# Side-chain substitutions at an antibody interface with TonB

The target is the energy transducer TonB from *Sphingorhabdus*. Its site comprises a short helical stretch, the adjoining loops and the C-terminal tail. The binder is an antibody Fv, numbered sequentially along each chain. Binder residues are labelled heavy or light, and all others belong to TonB.

Target sequence: MAMKPILYTGICAAMLCAAPCSASSAEGSGVASSVEAITADYPVRALREGRQGTVIVQVTVAPDGRPKSCLVSSSSGHADLDRAACTSAMRAGGFPPISAQAGERHYLRKAEFRIEE

Starting design: VH: EVQLQESGPSLVKPSQTLSLTCSVTGDTRGIKIWSWIRKFPGNKLEYMGYITSGGKTEYHPSLKSRISITRDTSKNQHYLQLSSVTTEDTATYYCANFSGDYWGEGTLVTVSA VL: DIVLTQSPATLSVTPGDSVSLSCRASQSVDDDLHWYQQKSHESPRLLIKYASTLLSGIPSRFSGSGSGTDFTLSINSVETEDFGMYFCQQAKGPISTFGGGTKLEIK

This is the structural model for those sequences.
Amino acid sequence: MAMKPILYTGICAAMLCAAPCSASSAEGSGVASSVEAITADYPVRALREGRQGTVIVQVTVAPDGRPKSCLVSSSSGHADLDRAACTSAMRAGGFPPISAQAGERHYLRKAEFRIEE
Amino acid sequence: EVQLQESGPSLVKPSQTLSLTCSVTGDTRGIKIWSWIRKFPGNKLEYMGYITSGGKTEYHPSLKSRISITRDTSKNQHYLQLSSVTTEDTATYYCANFSGDYWGEGTLVTVSA
Amino acid sequence: DIVLTQSPATLSVTPGDSVSLSCRASQSVDDDLHWYQQKSHESPRLLIKYASTLLSGIPSRFSGSGSGTDFTLSINSVETEDFGMYFCQQAKGPISTFGGGTKLEIK
């Protein structure tokens, strides 16, 4: 499989160090190629304290589509937001059944916690 | 510092809509959620609801059919409307920020025929 | 609804006495319990957040303790400016509730 650095518009694209950084695609069996956004329930204490951030979580899903576990892949820096992202991702669904021969699947989900101005 | 001030009528007749304004002055950086609270005769406090700067609201379930909280960010104001009032809505009404660090002075609203 | 029960309803004391005010929740609110003072003709003033964190500018004679369902506000050596109403507030959910208050009055 030919791997080419993925160029990002307006960044180090002109530099020889245009290595695929935060937007690199993983190619391979069992890995999702993009990050789907979800809507998460904003924890009340986080709202009260003004905590904001973006969380990326990895949900491990059985072949029948049942979510089994959740790991924080990229933290917001706030434990309550990170927990809310995993809880919401586990409840949200969107994990269709697949062939039992494919085994477990890993899905990335992004939750954005922002109090808009 | 931040200052909040309630304004509106002090007397409202039953079945009418109570309308109040909260005016906010001072340094509001980092304050994005605004609340309405009322205190009944007999010192019972009730949290009525909040609005975020983005316009999202949450209301006390018992008021949900009658309450509206809105805002005008260009004026640094937010508003309370409570429809179909009865004498049981007689209270001192306060605006505050969500965390409760800043409160207005309160305004007494009497609902009477 | 989470009900907060404050006791006693009225506490009559002489300046210099030390007192404790109770707030009991009908179910656990963890540490999302806050204490306010309200004097006659004034707005509520936040004294303590998250059960035990004293706000800046509040005298050190005030303190809070507890977690879960049982909470206490303590005033060591009451001063004349301390008389008034005291309310607890739980803020675990988006819509908070308040206790019925304790009136601290001069004996």

In the starting model, light Asp31 and Asp32 form salt bridges with Arg45 of the helix, light Tyr50 lies against Arg45 and Glu49, and the heavy chain reaches Leu47, Arg48 and the tail. All structures and effects described here are computational predictions, not measurements. Each mutant is compared with the baseline, the best design up to that point.

## The light chain at the helix

After the substitution of light proline 94 to tyrosine, the predicted affinity is higher. In CDR-L3, the proline rests only on Val44, whereas the tyrosine also reaches Leu47 and hydrogen-bonds to the backbone of Tyr42. A ring tipped with a hydroxyl seems to suit this hydrophobic patch with its polar edge. New hydrogen bonds to Arg48 appear elsewhere, and the mutant becomes the baseline.

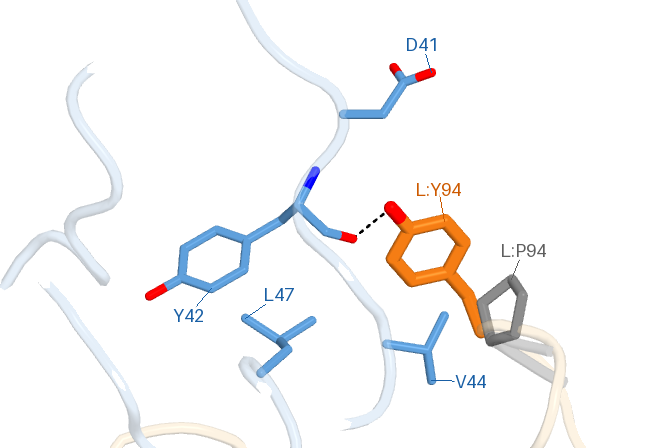
Light proline 94 to tyrosine, with the old side chain gray, the new one orange, and target Asp41, Tyr42, Val44 and Leu47 blue. Each close-up shows one of several predicted models, with close polar atoms joined by dashes; the discussion ignores those that don't recur across predictions.

Changing heavy glycine 100 to glutamine and light histidine 34 to isoleucine reduces predicted binding. Heavy position 100 only grazes Arg48 either way. Isoleucine cannot make the histidine's hydrogen bond to Arg48, and those from heavy Ser99 and light Gln89 also disappear, which may explain the decline. Neither substitution is kept.

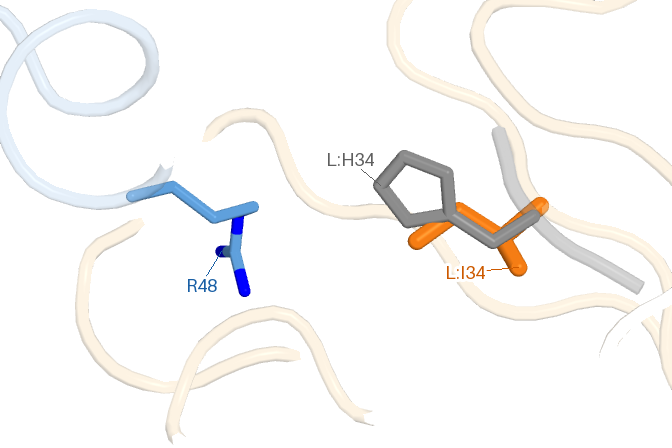
Light histidine 34 to isoleucine, beside target Arg48.

## The tail and the end of the helix

The mutant combining heavy lysine 32 to leucine with light alanine 91 to valine is predicted to be beneficial. In CDR-H1, the leucine gives up the lysine's hydrogen bond to the Ile115 backbone and salt bridge with Glu117, and lies against Ile115 and Glu116. Heavy Gly54 and Arg71 take over those respective polar roles, perhaps making the lysine dispensable. Light Val91 contacts Arg48, as the alanine does. Their contributions cannot be separated, and both substitutions are carried forward.

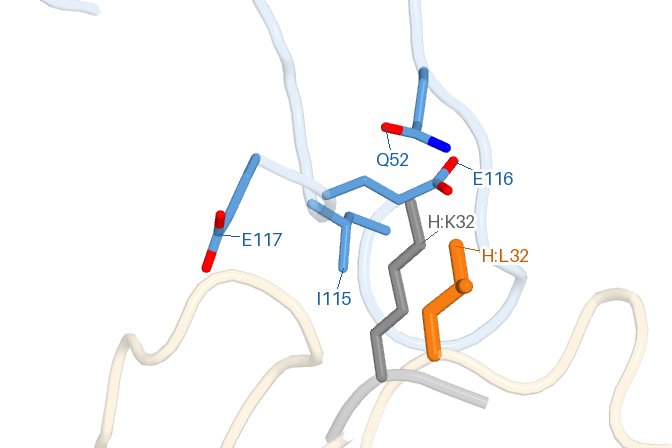
Heavy lysine 32 to leucine, among target Gln52, Ile115, Glu116 and Glu117.

After heavy threonine 28 to serine and heavy phenylalanine 98 to tyrosine, the computed affinity is higher. Heavy position 28 makes no stable target contact in either form. In CDR-H3, the tyrosine retains the packing against Leu47 and Arg48 and the hydrogen bond from its own backbone to Arg48. The contacts do not explain the gain. Both substitutions join the baseline.

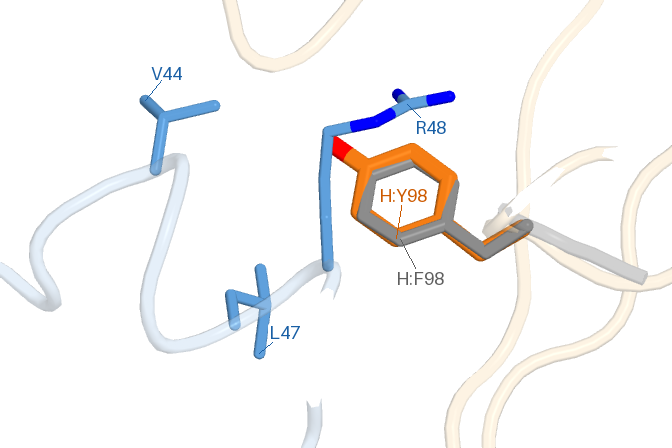
Heavy phenylalanine 98 to tyrosine, near target Val44, Leu47 and Arg48.

The effect of light lysine 49 to threonine is to reduce predicted binding sharply. This framework lysine forms a salt bridge with Glu49, which a short, neutral side chain cannot reproduce. The mutant cannot be placed reliably on the target, suggesting that the charge pair helps position the antibody. The lysine stays.

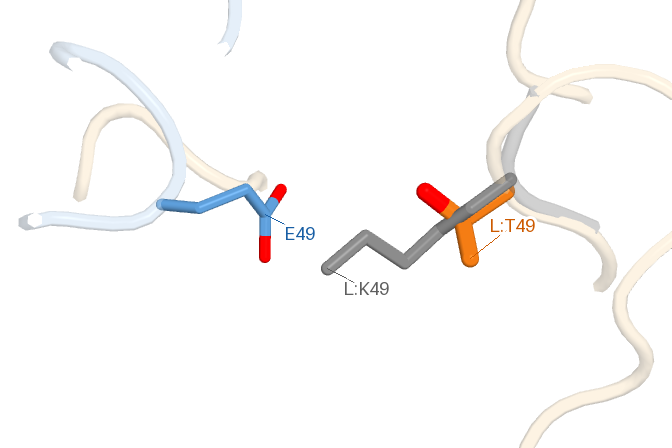
Light lysine 49 to threonine, overlaid on the baseline pose beside target Glu49.

Heavy leucine 32 to asparagine, paired with heavy tyrosine 50 to leucine, is predicted to be detrimental. The asparagine still contacts Ile115 and Glu116 and adds a hydrogen bond to the latter, while heavy position 50 loses a glancing contact with Leu47. The new bond may not repay the cost of removing water from an amide, though either substitution could be responsible. The baseline stands.

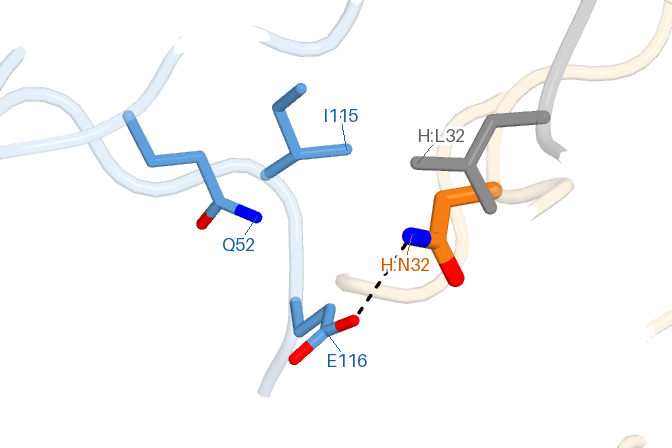
Heavy leucine 32 to asparagine, with target Gln52, Ile115 and Glu116.

## The hydrophobic surface around Leu47 and Ile115

With heavy isoleucine 33 to phenylalanine and light tyrosine 94 to phenylalanine, the expected affinity is much lower. In the baseline, heavy Ile33 spans Leu47 and Ile115, where a ring may be too bulky, and light Phe94 lacks the hydroxyl for bonding to Tyr42. No dependable pose emerges to check either explanation, and the pair is dropped.

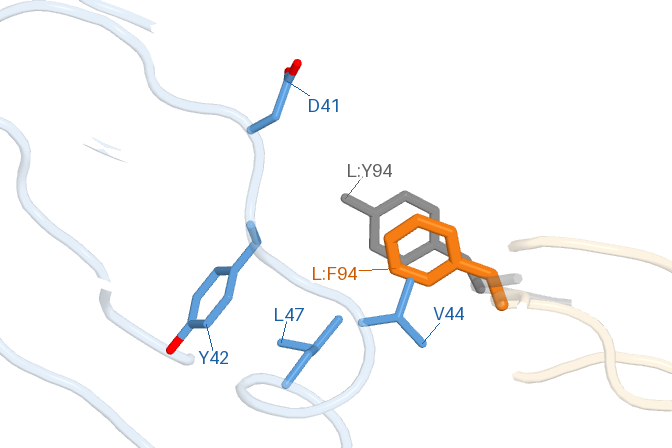
Light tyrosine 94 to phenylalanine, near target Tyr42, Val44 and Leu47.

Changing heavy isoleucine 33 to valine and light tyrosine 94 to serine greatly weakens modelled binding. Both side chains shrink, plausibly uncovering Leu47, and the serine hydroxyl probably falls short of Tyr42. The arrangement of this complex is uncertain, and the baseline is retained.

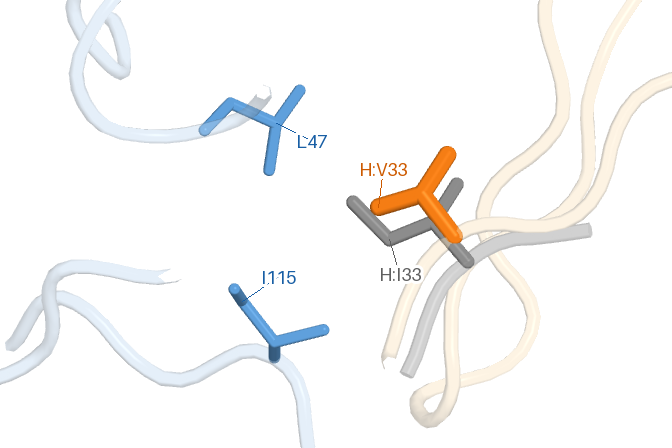
Heavy isoleucine 33 to valine, overlaid on the baseline pose with target Leu47 and Ile115.

For heavy glycine 54 to tyrosine with light glycine 93 to proline, the computed verdict is strongly detrimental. In the baseline, heavy Gly54 in CDR-H2 bonds backbone to backbone with Ile115, while light Gly93 only brushes Val44. Glycine permits loop shapes that other residues resist, so either substitution could distort its loop, but no trustworthy pose is available to show this. Both glycines stay.

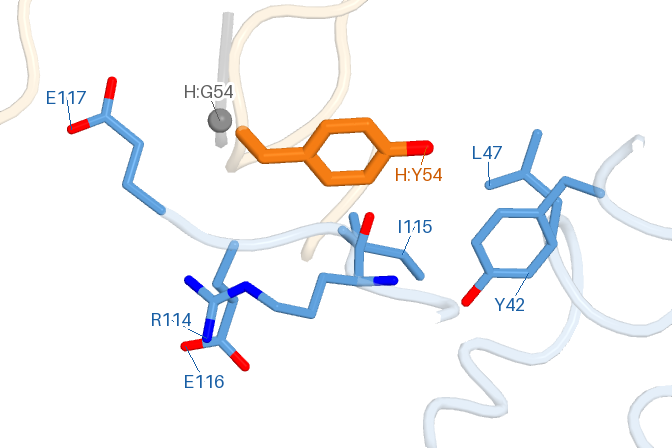
Heavy glycine 54 to tyrosine, overlaid on the baseline pose with target Tyr42, Leu47 and Arg114 through Glu117.

After heavy isoleucine 33 to threonine and light tyrosine 94 to proline, the predicted affinity is far lower. The antibody shifts: the threonine trades packing against Leu47 and Ile115 for a hydrogen bond to the Arg48 backbone, and the proline merely skims Arg48. Heavy Leu32 and Thr52 lose their hold on the tail. New polar contacts apparently do not replace this hydrophobic packing, and the mutant is set aside.

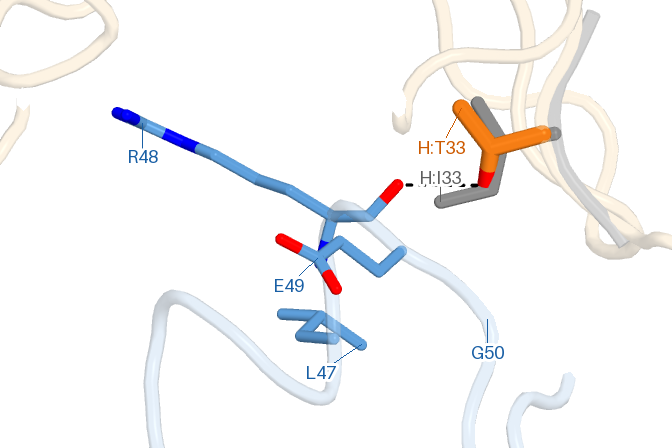
Heavy isoleucine 33 to threonine, with the old binder overlaid on the new pose near target Leu47, Arg48, Glu49 and Gly50.

On its own, light tyrosine 94 to proline greatly reduces predicted binding. The hydrogen bond to Tyr42 and the packing against Val44 and Leu47 give way to marginal contacts with Val44 and Arg48. This reversion isolates the value of the tyrosine, which is kept.

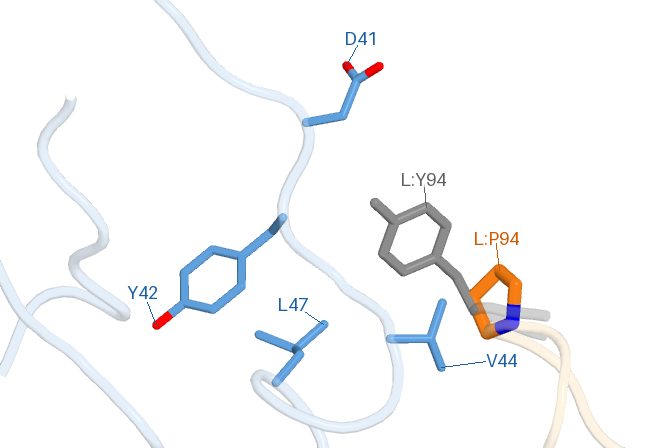
Light tyrosine 94 to proline, with target Asp41, Tyr42, Val44 and Leu47.

## The charged residues of the helix

The mutant carrying heavy tyrosine 98 to arginine and light tyrosine 50 to leucine is predicted to be markedly detrimental. The arginine would bring positive charge toward Arg48, where a ring sits in the baseline. In CDR-L2, the leucine cannot supply the hydrogen bond to Glu49. Both explanations are tentative because the binding mode is unresolved, and neither substitution is adopted.

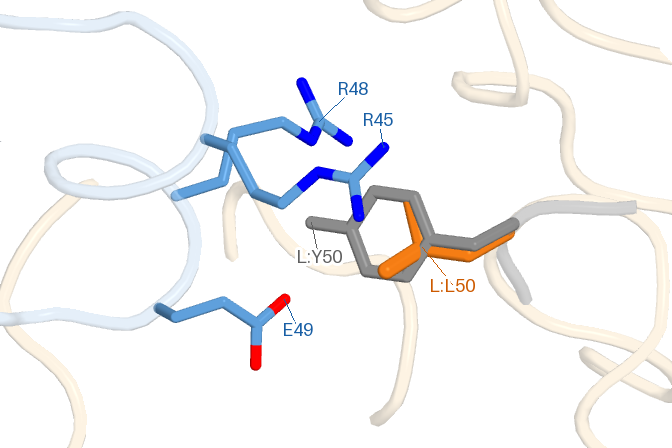
Light tyrosine 50 to leucine, overlaid on the baseline pose with target Arg45, Arg48 and Glu49.

Following light aspartate 31 to tyrosine and light lysine 49 to histidine, the computed affinity is much lower. The original residues form salt bridges with Arg45 and Glu49, respectively, whereas tyrosine is neutral and histidine mostly so. Lost charge complementarity may be why no convincing complex forms in the prediction. The baseline is unchanged.

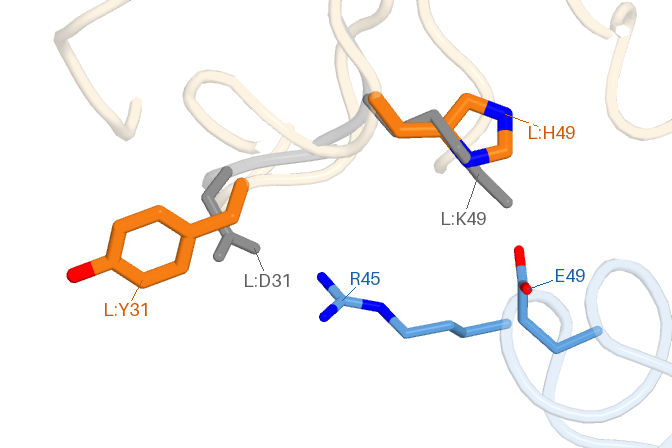
Light aspartate 31 to tyrosine and light lysine 49 to histidine, overlaid on the baseline pose with target Arg45 and Glu49.

Together, heavy isoleucine 33 to arginine and heavy tyrosine 98 to glutamate sharply reduce expected binding. The glutamate gains a salt bridge with Arg48 but leaves Leu47. The arginine keeps contact with Leu47, loses Ile115 and sits close to the like-charged Arg48. Repulsion and lost packing probably outweigh the new bridge, and the pair is discarded.

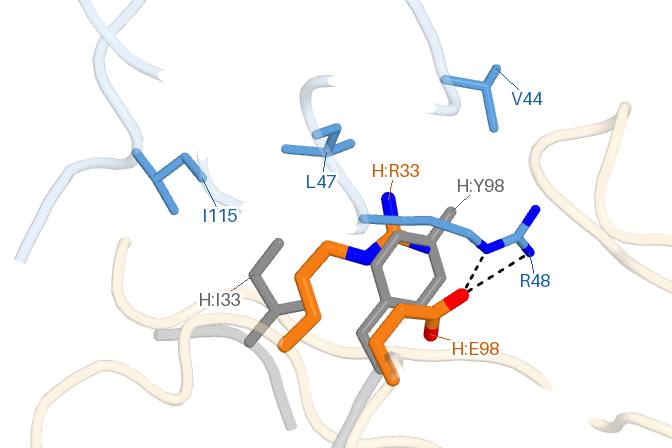
Heavy isoleucine 33 to arginine and heavy tyrosine 98 to glutamate, among target Val44, Leu47, Arg48 and Ile115.

## The heavy-chain loops beside Ile115

For heavy isoleucine 33 to leucine with light lysine 92 to serine, the computed verdict is detrimental. The leucine still meets Leu47 and Ile115, and light position 92 remains at the margin of Val44. The contacts leave the loss unexplained, although side-chain branching may affect the fit. The baseline holds.

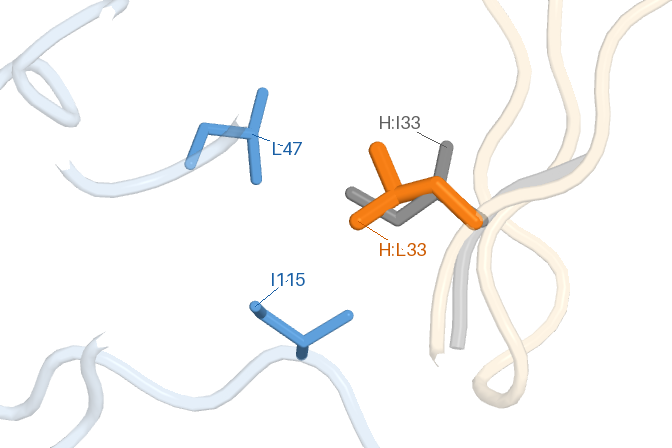
Heavy isoleucine 33 to leucine, beside target Leu47 and Ile115.

After heavy glycine 54 to leucine and light tyrosine 50 to glutamine, the modelled affinity is far lower. The leucine preserves the backbone bond with Ile115 and adds packing from Arg114 to Glu117. The glutamine hydrogen-bonds to Arg45 but abandons Glu49, and the salt bridge from light Lys49 also breaks. Releasing Glu49 is a plausible cause, though losing the glycine may contribute. Neither substitution is retained.

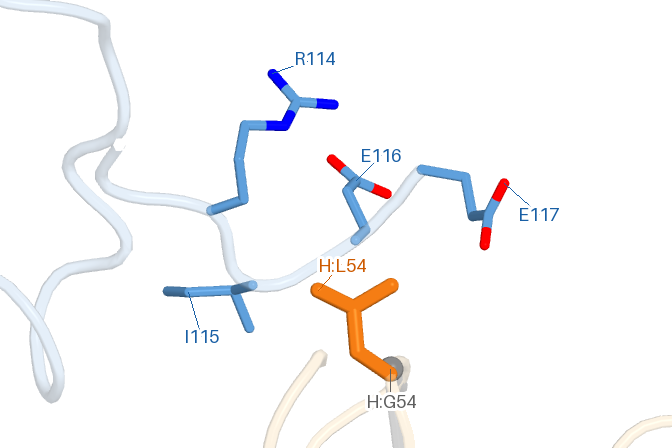
Heavy glycine 54 to leucine, along target Arg114, Ile115, Glu116 and Glu117.

Changing heavy leucine 32 to valine and light valine 91 to tyrosine greatly reduces predicted binding. The shorter heavy side chain may reach Ile115 and Glu116 less well, while a tyrosine could crowd Arg48 where alanine and valine both fit. The pose is too uncertain to distinguish these possibilities, and the baseline remains.

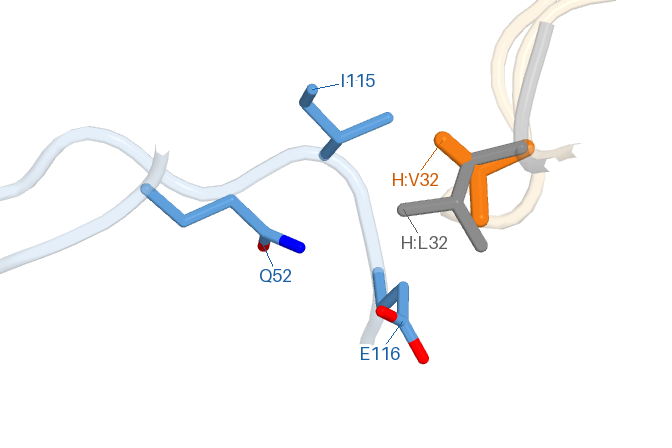
Heavy leucine 32 to valine, overlaid on the baseline pose with target Gln52, Ile115 and Glu116.

## The interface as a whole

The best design carries heavy threonine 28 to serine, lysine 32 to leucine and phenylalanine 98 to tyrosine, together with light alanine 91 to valine and proline 94 to tyrosine. Its interface is modelled with confidence, and it is predicted to bind far better than the starting design.

Final design: VH: EVQLQESGPSLVKPSQTLSLTCSVTGDSRGILIWSWIRKFPGNKLEYMGYITSGGKTEYHPSLKSRISITRDTSKNQHYLQLSSVTTEDTATYYCANYSGDYWGEGTLVTVSA VL: DIVLTQSPATLSVTPGDSVSLSCRASQSVDDDLHWYQQKSHESPRLLIKYASTLLSGIPSRFSGSGSGTDFTLSINSVETEDFGMYFCQQVKGYISTFGGGTKLEIK

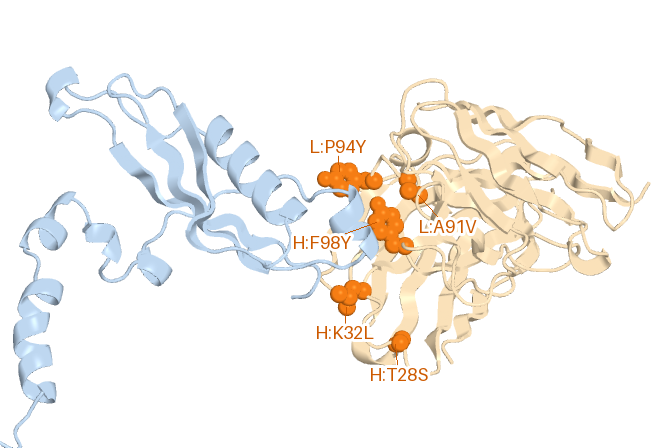
The final complex, with the target pale blue, the binder pale orange and side chains that differ from the start as orange spheres.

The predictions favor a binder that covers Val44, Leu47 and Ile115 while matching the neighboring charges. The clearest evidence, from single substitutions, supports tyrosine at light 94, combining hydrophobic packing with a bond to the Tyr42 backbone, and lysine at light 49, opposite Glu49.

Paired substitutions give less direct support to isoleucine at heavy 33, leucine at heavy 32, an aromatic ring at heavy 98 and a small hydrophobic residue at light 91. The favored model also has aspartates at light 31 and 32 facing Arg45, tyrosine at light 50 bonding to Glu49, and heavy Gly54 and Arg71 holding the tail.

The predictions disfavor designs that reduce packing around Leu47, release Glu49, place arginine at heavy 33 or 98 near Arg48, or replace the loop glycines tested. An added hydrogen bond or salt bridge does not by itself improve predicted binding, so the fit it might displace deserves equal attention.